# Side-chain swaps in a nanobody against an SMI1/KNR4 family protein

The starting design is a 125-residue nanobody that sits with all three CDR loops against its target, an SMI1/KNR4 family protein from Eubacteriales. The structures and outcomes described here are computational predictions, plausible but not measured or verified by experiment.

Target sequence: MTIQDLQTRLFELDIPHYYYNICGSGDDEEQRICLMNENGKWVVYYSEDGDRMEVSEYADESQACEDCLSRLSN

Starting design: QVQLVESGGGLVQAGGSLRLSCAASGRTSILLRMGWFRQAPGKEREFVAAISVRVGRTYYADSVKGRFTISRDNAKNTVYLQMNSLKPEDTAVYYCAATDGPSKKPKSPSVYAYWGQGTQVTVSS

Residues are numbered sequentially along each chain, not by an antibody scheme. The binder's CDR2 lies over the target's strand residues Tyr46 and Met53 and the acidic Glu48, Asp49, Asp51 and Glu54. CDR3 runs from the target's helical Tyr18 and Tyr19 to its loop residues Asp28 and Glu30. Both CDR1 and CDR3 hydrogen-bond to the target's Gln31.

Each design is made from, and compared with, the best so far, called the working design. Swapped residues are always the binder's.

## Lys105 to Glu

Lys105, in CDR3, has no lasting contact with the target. With Glu in its place the design ranks about the same, and the swap is not kept. Glu105 also finds no partner, which probably explains why reversing the charge matters so little.

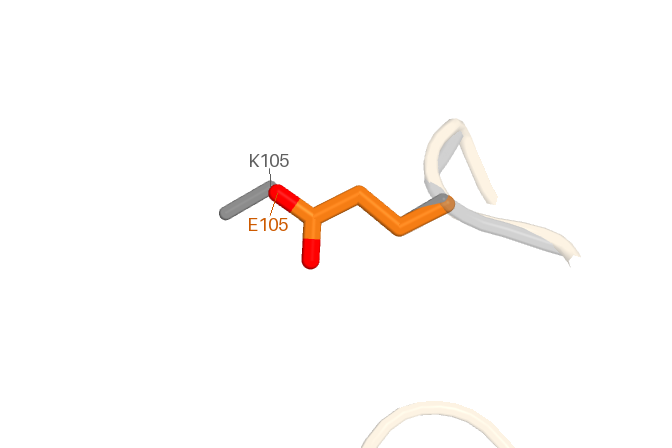
Lys105 to Glu, with no target residue near enough to draw; close-ups show the old side chain in gray, the new in orange and target residues in blue. Here and below, any dashes link polar atoms that lie close in one sampled model; the text counts only contacts that most of the models share.

## Pro102 to Val and Ser103 to Ala

In CDR3, Pro102 rests against the target's Tyr18, Tyr19, Gln31 and Arg32, while Ser103 hydrogen-bonds to Gln31. The pair of swaps is predicted to impair binding severely, and the model cannot place the binder reliably. Losing proline's rigid ring, serine's hydroxyl or both could be responsible.

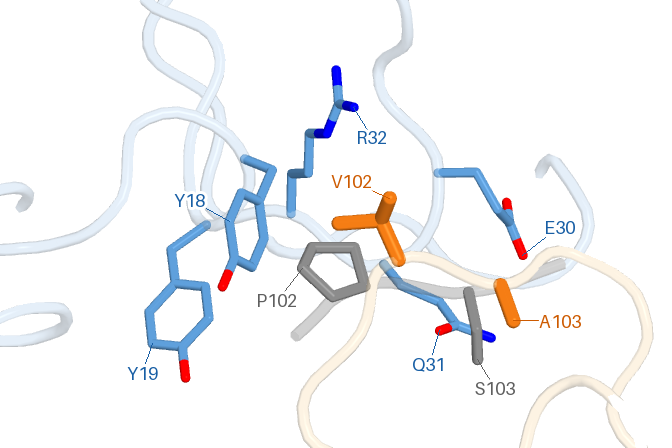
Pro102 to Val and Ser103 to Ala, with the target's Tyr18, Tyr19, Glu30, Gln31 and Arg32.

## Lys104 to Arg

Lys104, in CDR3, forms a salt bridge with the target's Asp28 and lies against Glu30. The Arg version ranks better and becomes the working design. Its contacts are the same, so they do not explain the gain, though arginine's broad guanidinium group may pair more readily with this acidic loop.

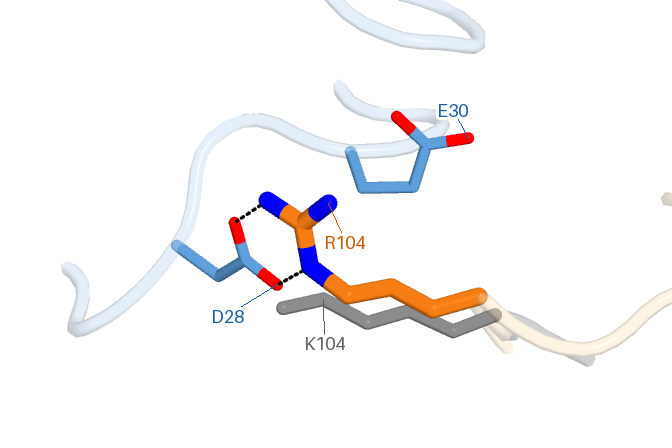
Lys104 to Arg, beside the target's Asp28 and Glu30.

## Pro102 to His

This design changes only Pro102, nestled among the target's Tyr18, Tyr19, Gln31 and Arg32. Predicted affinity decreases sharply, and no dependable pose emerges. Histidine is larger and more polar and leaves the backbone freer, so it may disturb both the fit and the shape of CDR3.

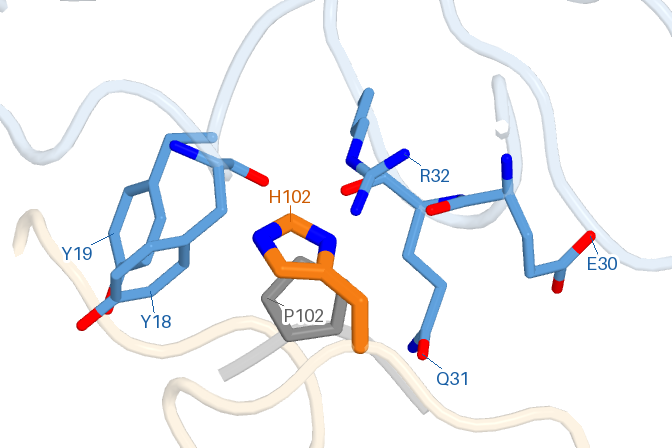
Pro102 to His, with the target's Tyr18, Tyr19, Glu30, Gln31 and Arg32.

## Arg33 to His and Arg57 to Lys

Arg33, in CDR1, hydrogen-bonds to the target's Gln31 and pairs with Glu48. Arg57, in CDR2, bonds to the Glu48 backbone and forms salt bridges with Asp49 and Asp51. The design comes out far behind in the prediction, with its placement uncertain. Removing both arginines may loosen the hold on the acidic patch, but their effects cannot be separated.

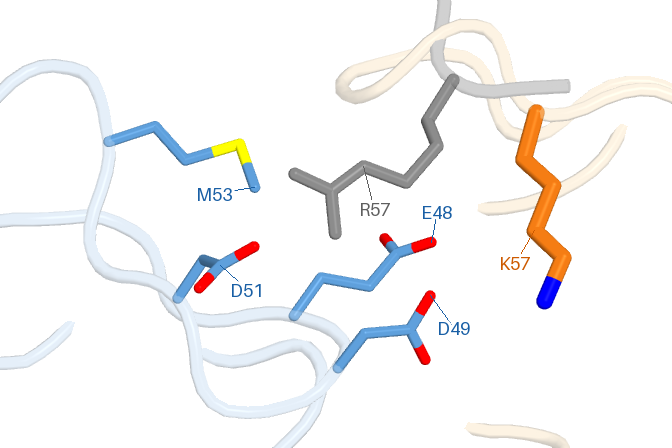
Arg57 to Lys, with the target's Glu48, Asp49, Asp51 and Met53.

## Val55 to Lys

Val55, in CDR2, makes hydrophobic contact with the target's Tyr46 and Met53. Lys here ranks far worse, and the model settles on no clear binding mode. In this arrangement of the loop, a long charged side chain may fit poorly where valine sits.

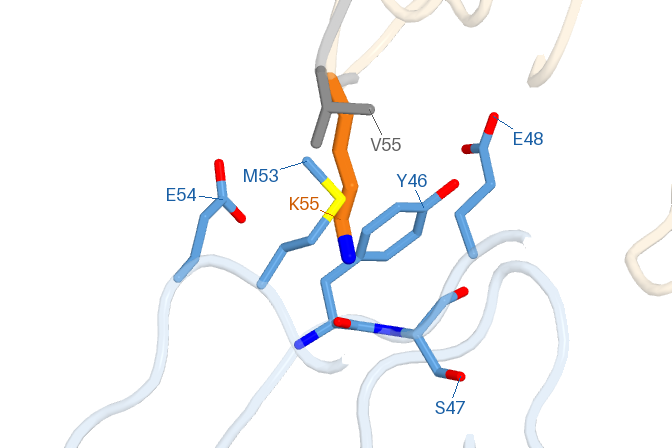
Val55 to Lys, laid onto the earlier design's pose, with the target's Tyr46, Ser47, Glu48, Met53 and Glu54.

## Gly101 to Tyr

Gly101, in CDR3, only grazes the target's Tyr19 and Gln31. Tyr is predicted to improve binding and is carried forward. The new ring lies against the target's Tyr18, probably covering aromatic surface that glycine cannot reach. The binder's Arg104 also gains a salt bridge with Glu30, while Ser103 loses a hydrogen bond to Gln31 but keeps the backbone one.

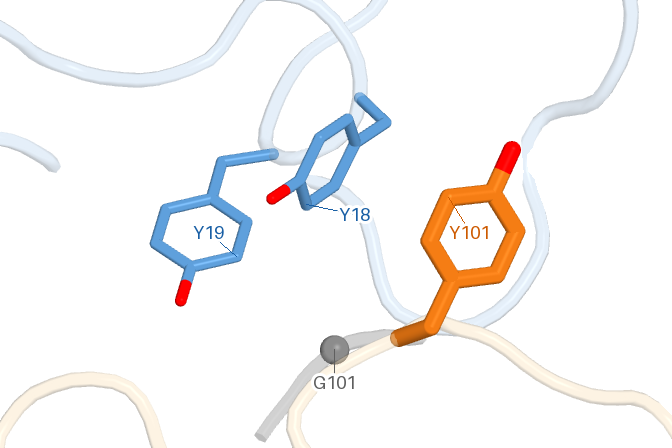
Gly101 to Tyr, beside the target's Tyr18 and Tyr19.

## Tyr59 to Phe and Ser103 to Thr

Tyr59, in CDR2, hydrogen-bonds to the target's Glu48 and Asp49, and Ser103 has its backbone bond to Gln31. This design falls far behind in the prediction. Thr103 preserves that bond, but Phe59 loses steady contact with the target, and the binder's Arg33 no longer pairs with Glu48. The missing tyrosine hydroxyl is the likelier cause, although neither swap is tried alone.

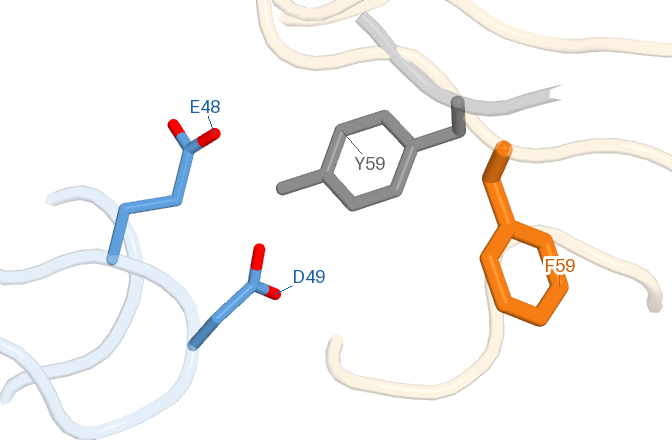
Tyr59 to Phe, with the target's Glu48 and Asp49.

## Leu32 to Arg and Arg33 to His

In the working design, CDR1's Leu32 just brushes the target's Tyr19 and Gln31, while Arg33 bonds to Gln31 and Glu48. Predicted affinity increases, and both swaps are kept.

The binder's new Arg32 hydrogen-bonds to the Gln31 backbone and lies along Gln31 and Tyr46, whereas His33 makes little contact. Elsewhere in CDR1, Arg27 and Ser29 bond to the backbone of the target's Leu72 and Asn74, respectively, and Ile30 meets Tyr19. In CDR2, Val55 leaves Tyr46 and Arg57 releases the Glu48 backbone. The binder appears to settle differently, and the wider CDR1 contact may outweigh the lost salt bridge.

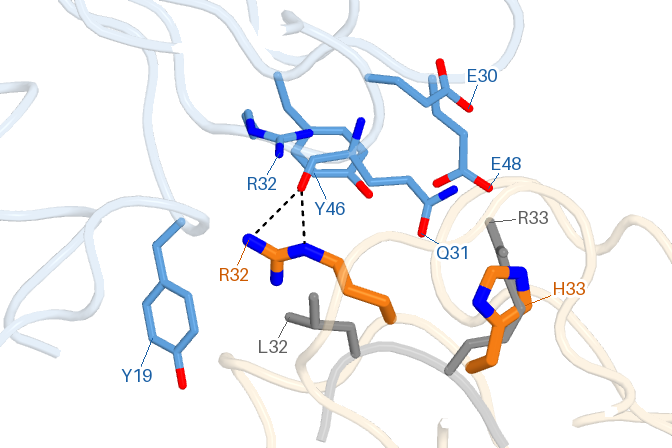
Leu32 to Arg and Arg33 to His, with the target's Tyr19, Glu30, Gln31, Arg32, Tyr46 and Glu48.

## Val55 to Lys, Arg57 to Lys and Lys105 to Tyr

Val55 now rests on the target's Glu48, Arg57 pairs with Asp49, and Lys105 has no steady partner. The combination comes out ahead in the prediction and becomes the working design.

Lys55 lies along the target's Glu48, Asp49 and Met53 and forms salt bridges with Asp49 and Asp51. Lys57 maintains the pairing with Asp49, and Tyr105 stays clear of the interface. The contacts point to Lys55, though the swaps are not separated. That lysine ranks far worse in the earlier setting, so the CDR1 changes or the accompanying swaps may be what lets it reach the acidic patch.

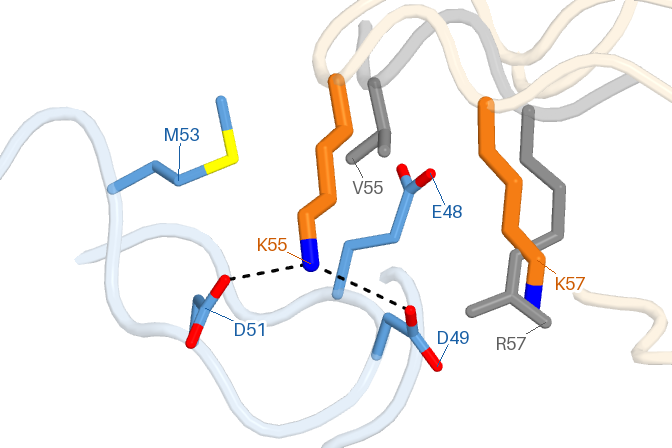
Val55 to Lys and Arg57 to Lys, with the target's Glu48, Asp49, Asp51 and Met53.

## Lys55 to His and Pro102 to Leu

Lys55 bridges the target's Asp49 and Asp51, and Pro102 sits against its Tyr18, Gln31 and Arg32. Swapping both ranks far worse and leaves no trustworthy pose. Histidine is shorter than lysine and mostly neutral, while leucine lacks proline's backbone constraint, so either could do the damage.

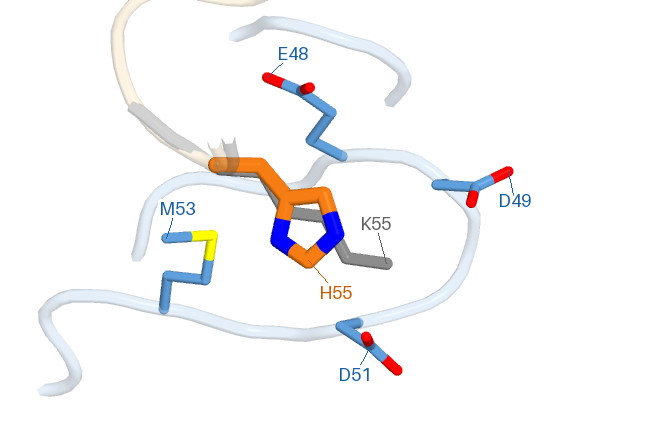
Lys55 to His, laid onto the earlier design's pose, with the target's Glu48, Asp49, Asp51 and Met53.

## Arg54 to His

Arg54, in CDR2, lies on the target's Tyr46 and forms a salt bridge with its Glu54. His is predicted to impair binding greatly. It still touches Tyr46, but the salt bridge becomes a hydrogen bond, suggesting that a neutral polar contact cannot stand in for the full charge.

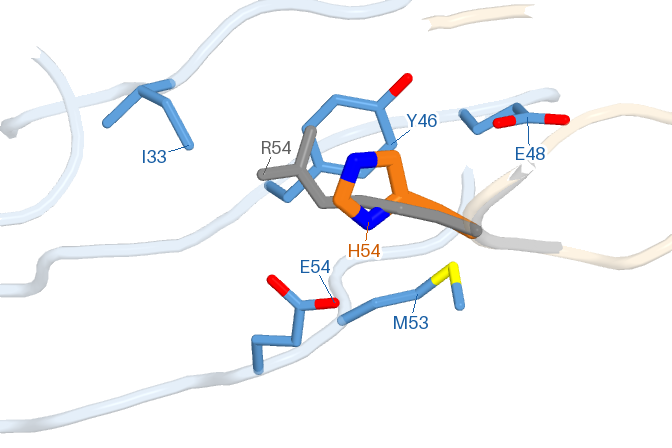
Arg54 to His, with the target's Ile33, Tyr46, Glu48, Met53 and Glu54.

## Ser29 to Phe

Ser29, in CDR1, hydrogen-bonds to the backbone of Asn74, at the end of the target chain. With Phe the design ranks better, and the swap is adopted. The ring lies against the target's Ser73 and Asn74, while the binder's Arg27 loses its bond to Leu72. Burying more surface at this edge seems to be worth more than those probably exposed hydrogen bonds.

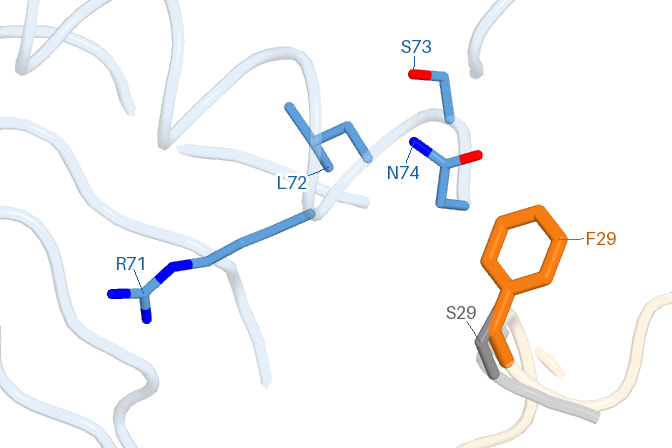
Ser29 to Phe, with the target's Arg71, Leu72, Ser73 and Asn74.

## Arg54 to Leu

Arg54 still contacts the target's Tyr46 and pairs with Glu54. With Leu, predicted affinity drops steeply and the binder's position becomes uncertain. Leucine could in principle sit on a tyrosine ring, but it offers nothing to the neighboring carboxylate.

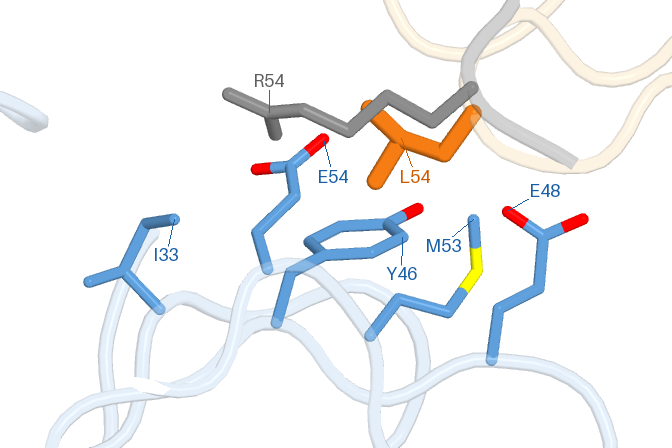
Arg54 to Leu, laid onto the earlier design's pose, with the target's Ile33, Tyr46, Glu48, Met53 and Glu54.

## Ile30 to Phe and Pro102 to Asp

Ile30, in CDR1, touches the target's Tyr19, and Pro102 occupies its site against Tyr18, Gln31 and the target's Arg32. The prediction puts this design far behind. Phe30 reaches the target's Ile15 and Leu72 as well as Tyr19, but Asp102 loses proline's packing and sits near the like-charged Asp28. The binder's Arg32 also leaves Tyr46 and approaches the target's Arg32. These repulsions plausibly outweigh any added hydrophobic contact.

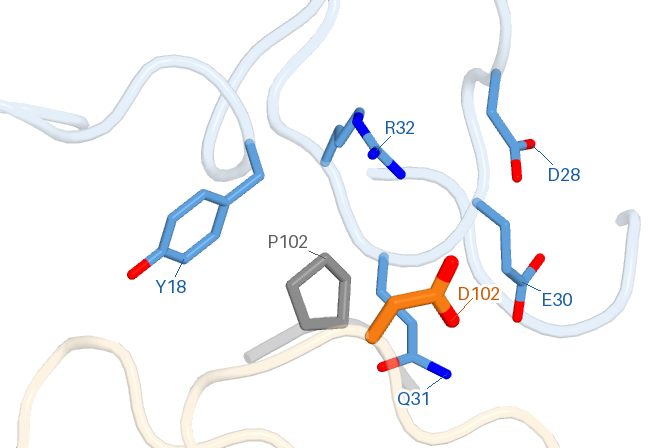
Pro102 to Asp in the two-swap design, with the target's Tyr18, Asp28, Glu30, Gln31 and Arg32.

## Pro102 to Asp

Here Ile30 stays, and only Pro102, against the target's Tyr18, Gln31 and Arg32, is swapped. The design ranks far worse and has no reliable pose. Asp102 is therefore enough for a large predicted loss, leaving the value of Phe30 open. As with histidine, losing proline's shape is a likely reason, perhaps compounded here by negative charge.

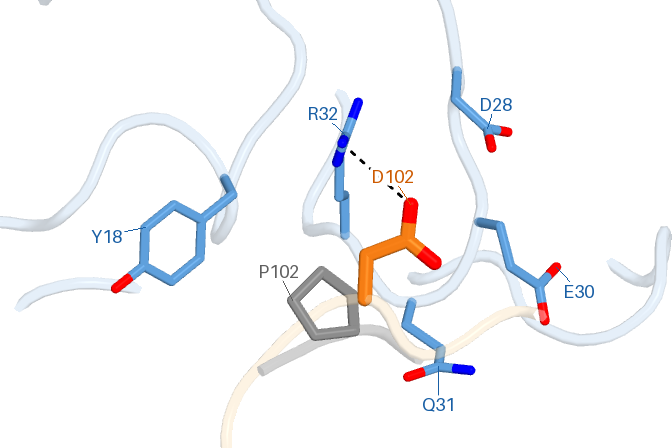
Pro102 to Asp alone, with the target's Tyr18, Asp28, Glu30, Gln31 and Arg32.

## Arg54 to Ile

This swap puts a branched hydrophobic residue in place of Arg54, the partner of the target's Tyr46 and Glu54. Predicted affinity decreases, though less than with His or Leu. Ile54 rests on Tyr46 and Met53, which may partly offset the salt bridge that all three replacements lack. The contacts do not explain why Leu cannot do the same.

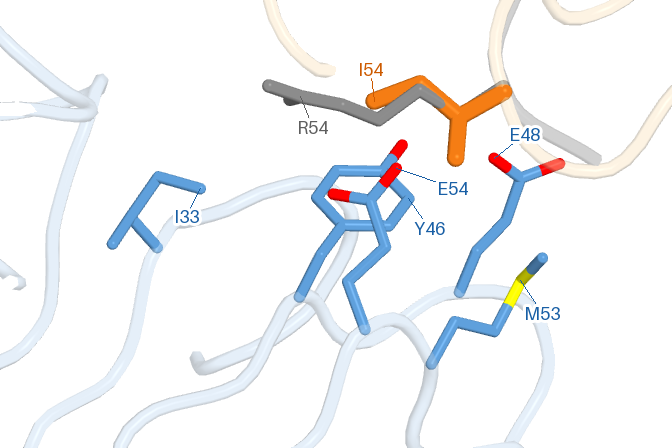
Arg54 to Ile, with the target's Ile33, Tyr46, Glu48, Met53 and Glu54.

## Arg32 to Trp, His33 to Gln and Arg104 to Tyr

The binder's Arg32 holds the target's Gln31 and Tyr46, His33 lightly touches Gln31, and Arg104 pairs with Asp28 alongside Glu30. Together the swaps are predicted to impair binding severely, and no convincing complex forms in the model. Trading two well-placed arginines for bulky neutral rings on an acidic target is a plausible cause, but no single swap can be blamed.

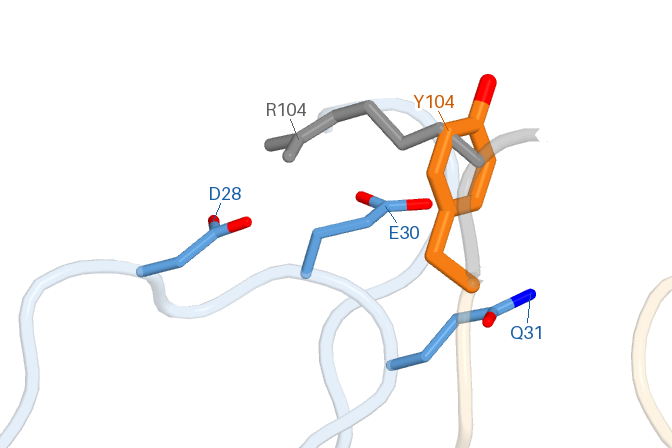
Arg104 to Tyr, with the target's Asp28, Glu30 and Gln31.

## The resulting design and what the target wants

The best design overall is the one completed by Ser29 to Phe. It also carries Arg32, His33, Lys55, Lys57, Tyr101, Arg104 and Tyr105. It ranks far better than the start, and the model is confident in its interface.

Final design: QVQLVESGGGLVQAGGSLRLSCAASGRTFILRHMGWFRQAPGKEREFVAAISVRKGKTYYADSVKGRFTISRDNAKNTVYLQMNSLKPEDTAVYYCAATDYPSRYPKSPSVYAYWGQGTQVTVSS

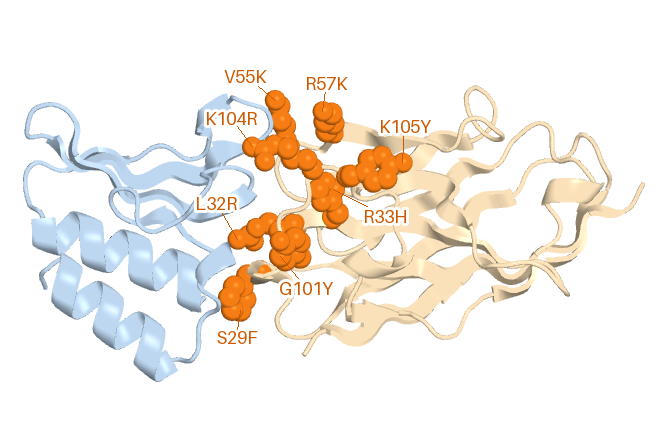
The final complex, with the target in pale blue, the binder in pale orange and side chains that differ from the start as orange spheres.

The predictions favor long, positively charged side chains facing the target's acidic groups. The binder's Arg54 pairs with Glu54, Lys55 with Asp49 and Asp51, Lys57 with Asp49, and Arg104, preferred over Lys, with Asp28. Lys55 depends on context and is favored only with the revised CDR1 and its companion swaps.

At the center, the predictions favor keeping Pro102 against the target's Tyr18, Gln31 and Arg32, with the binder's Ser103 and Arg32 bonding to Gln31 and the small, polar Ser52 to Glu48. Around this, they favor aromatic or hydrophobic cover: Tyr101 on Tyr18, Phe29 on Ser73 and Asn74, and Ile30 on Tyr19, to which the binder's Asp100 also hydrogen-bonds. Position 105 makes no steady contact with any residue tried.

The model most consistently disfavors replacing Pro102 or giving up the positive charge at binder position 54. With less certainty, since these swaps come only in combinations, it also argues against neutral rings in place of the binder's Arg32, Lys55 and Arg104, and against removing the Tyr59 hydroxyl while it bonds to the acidic patch.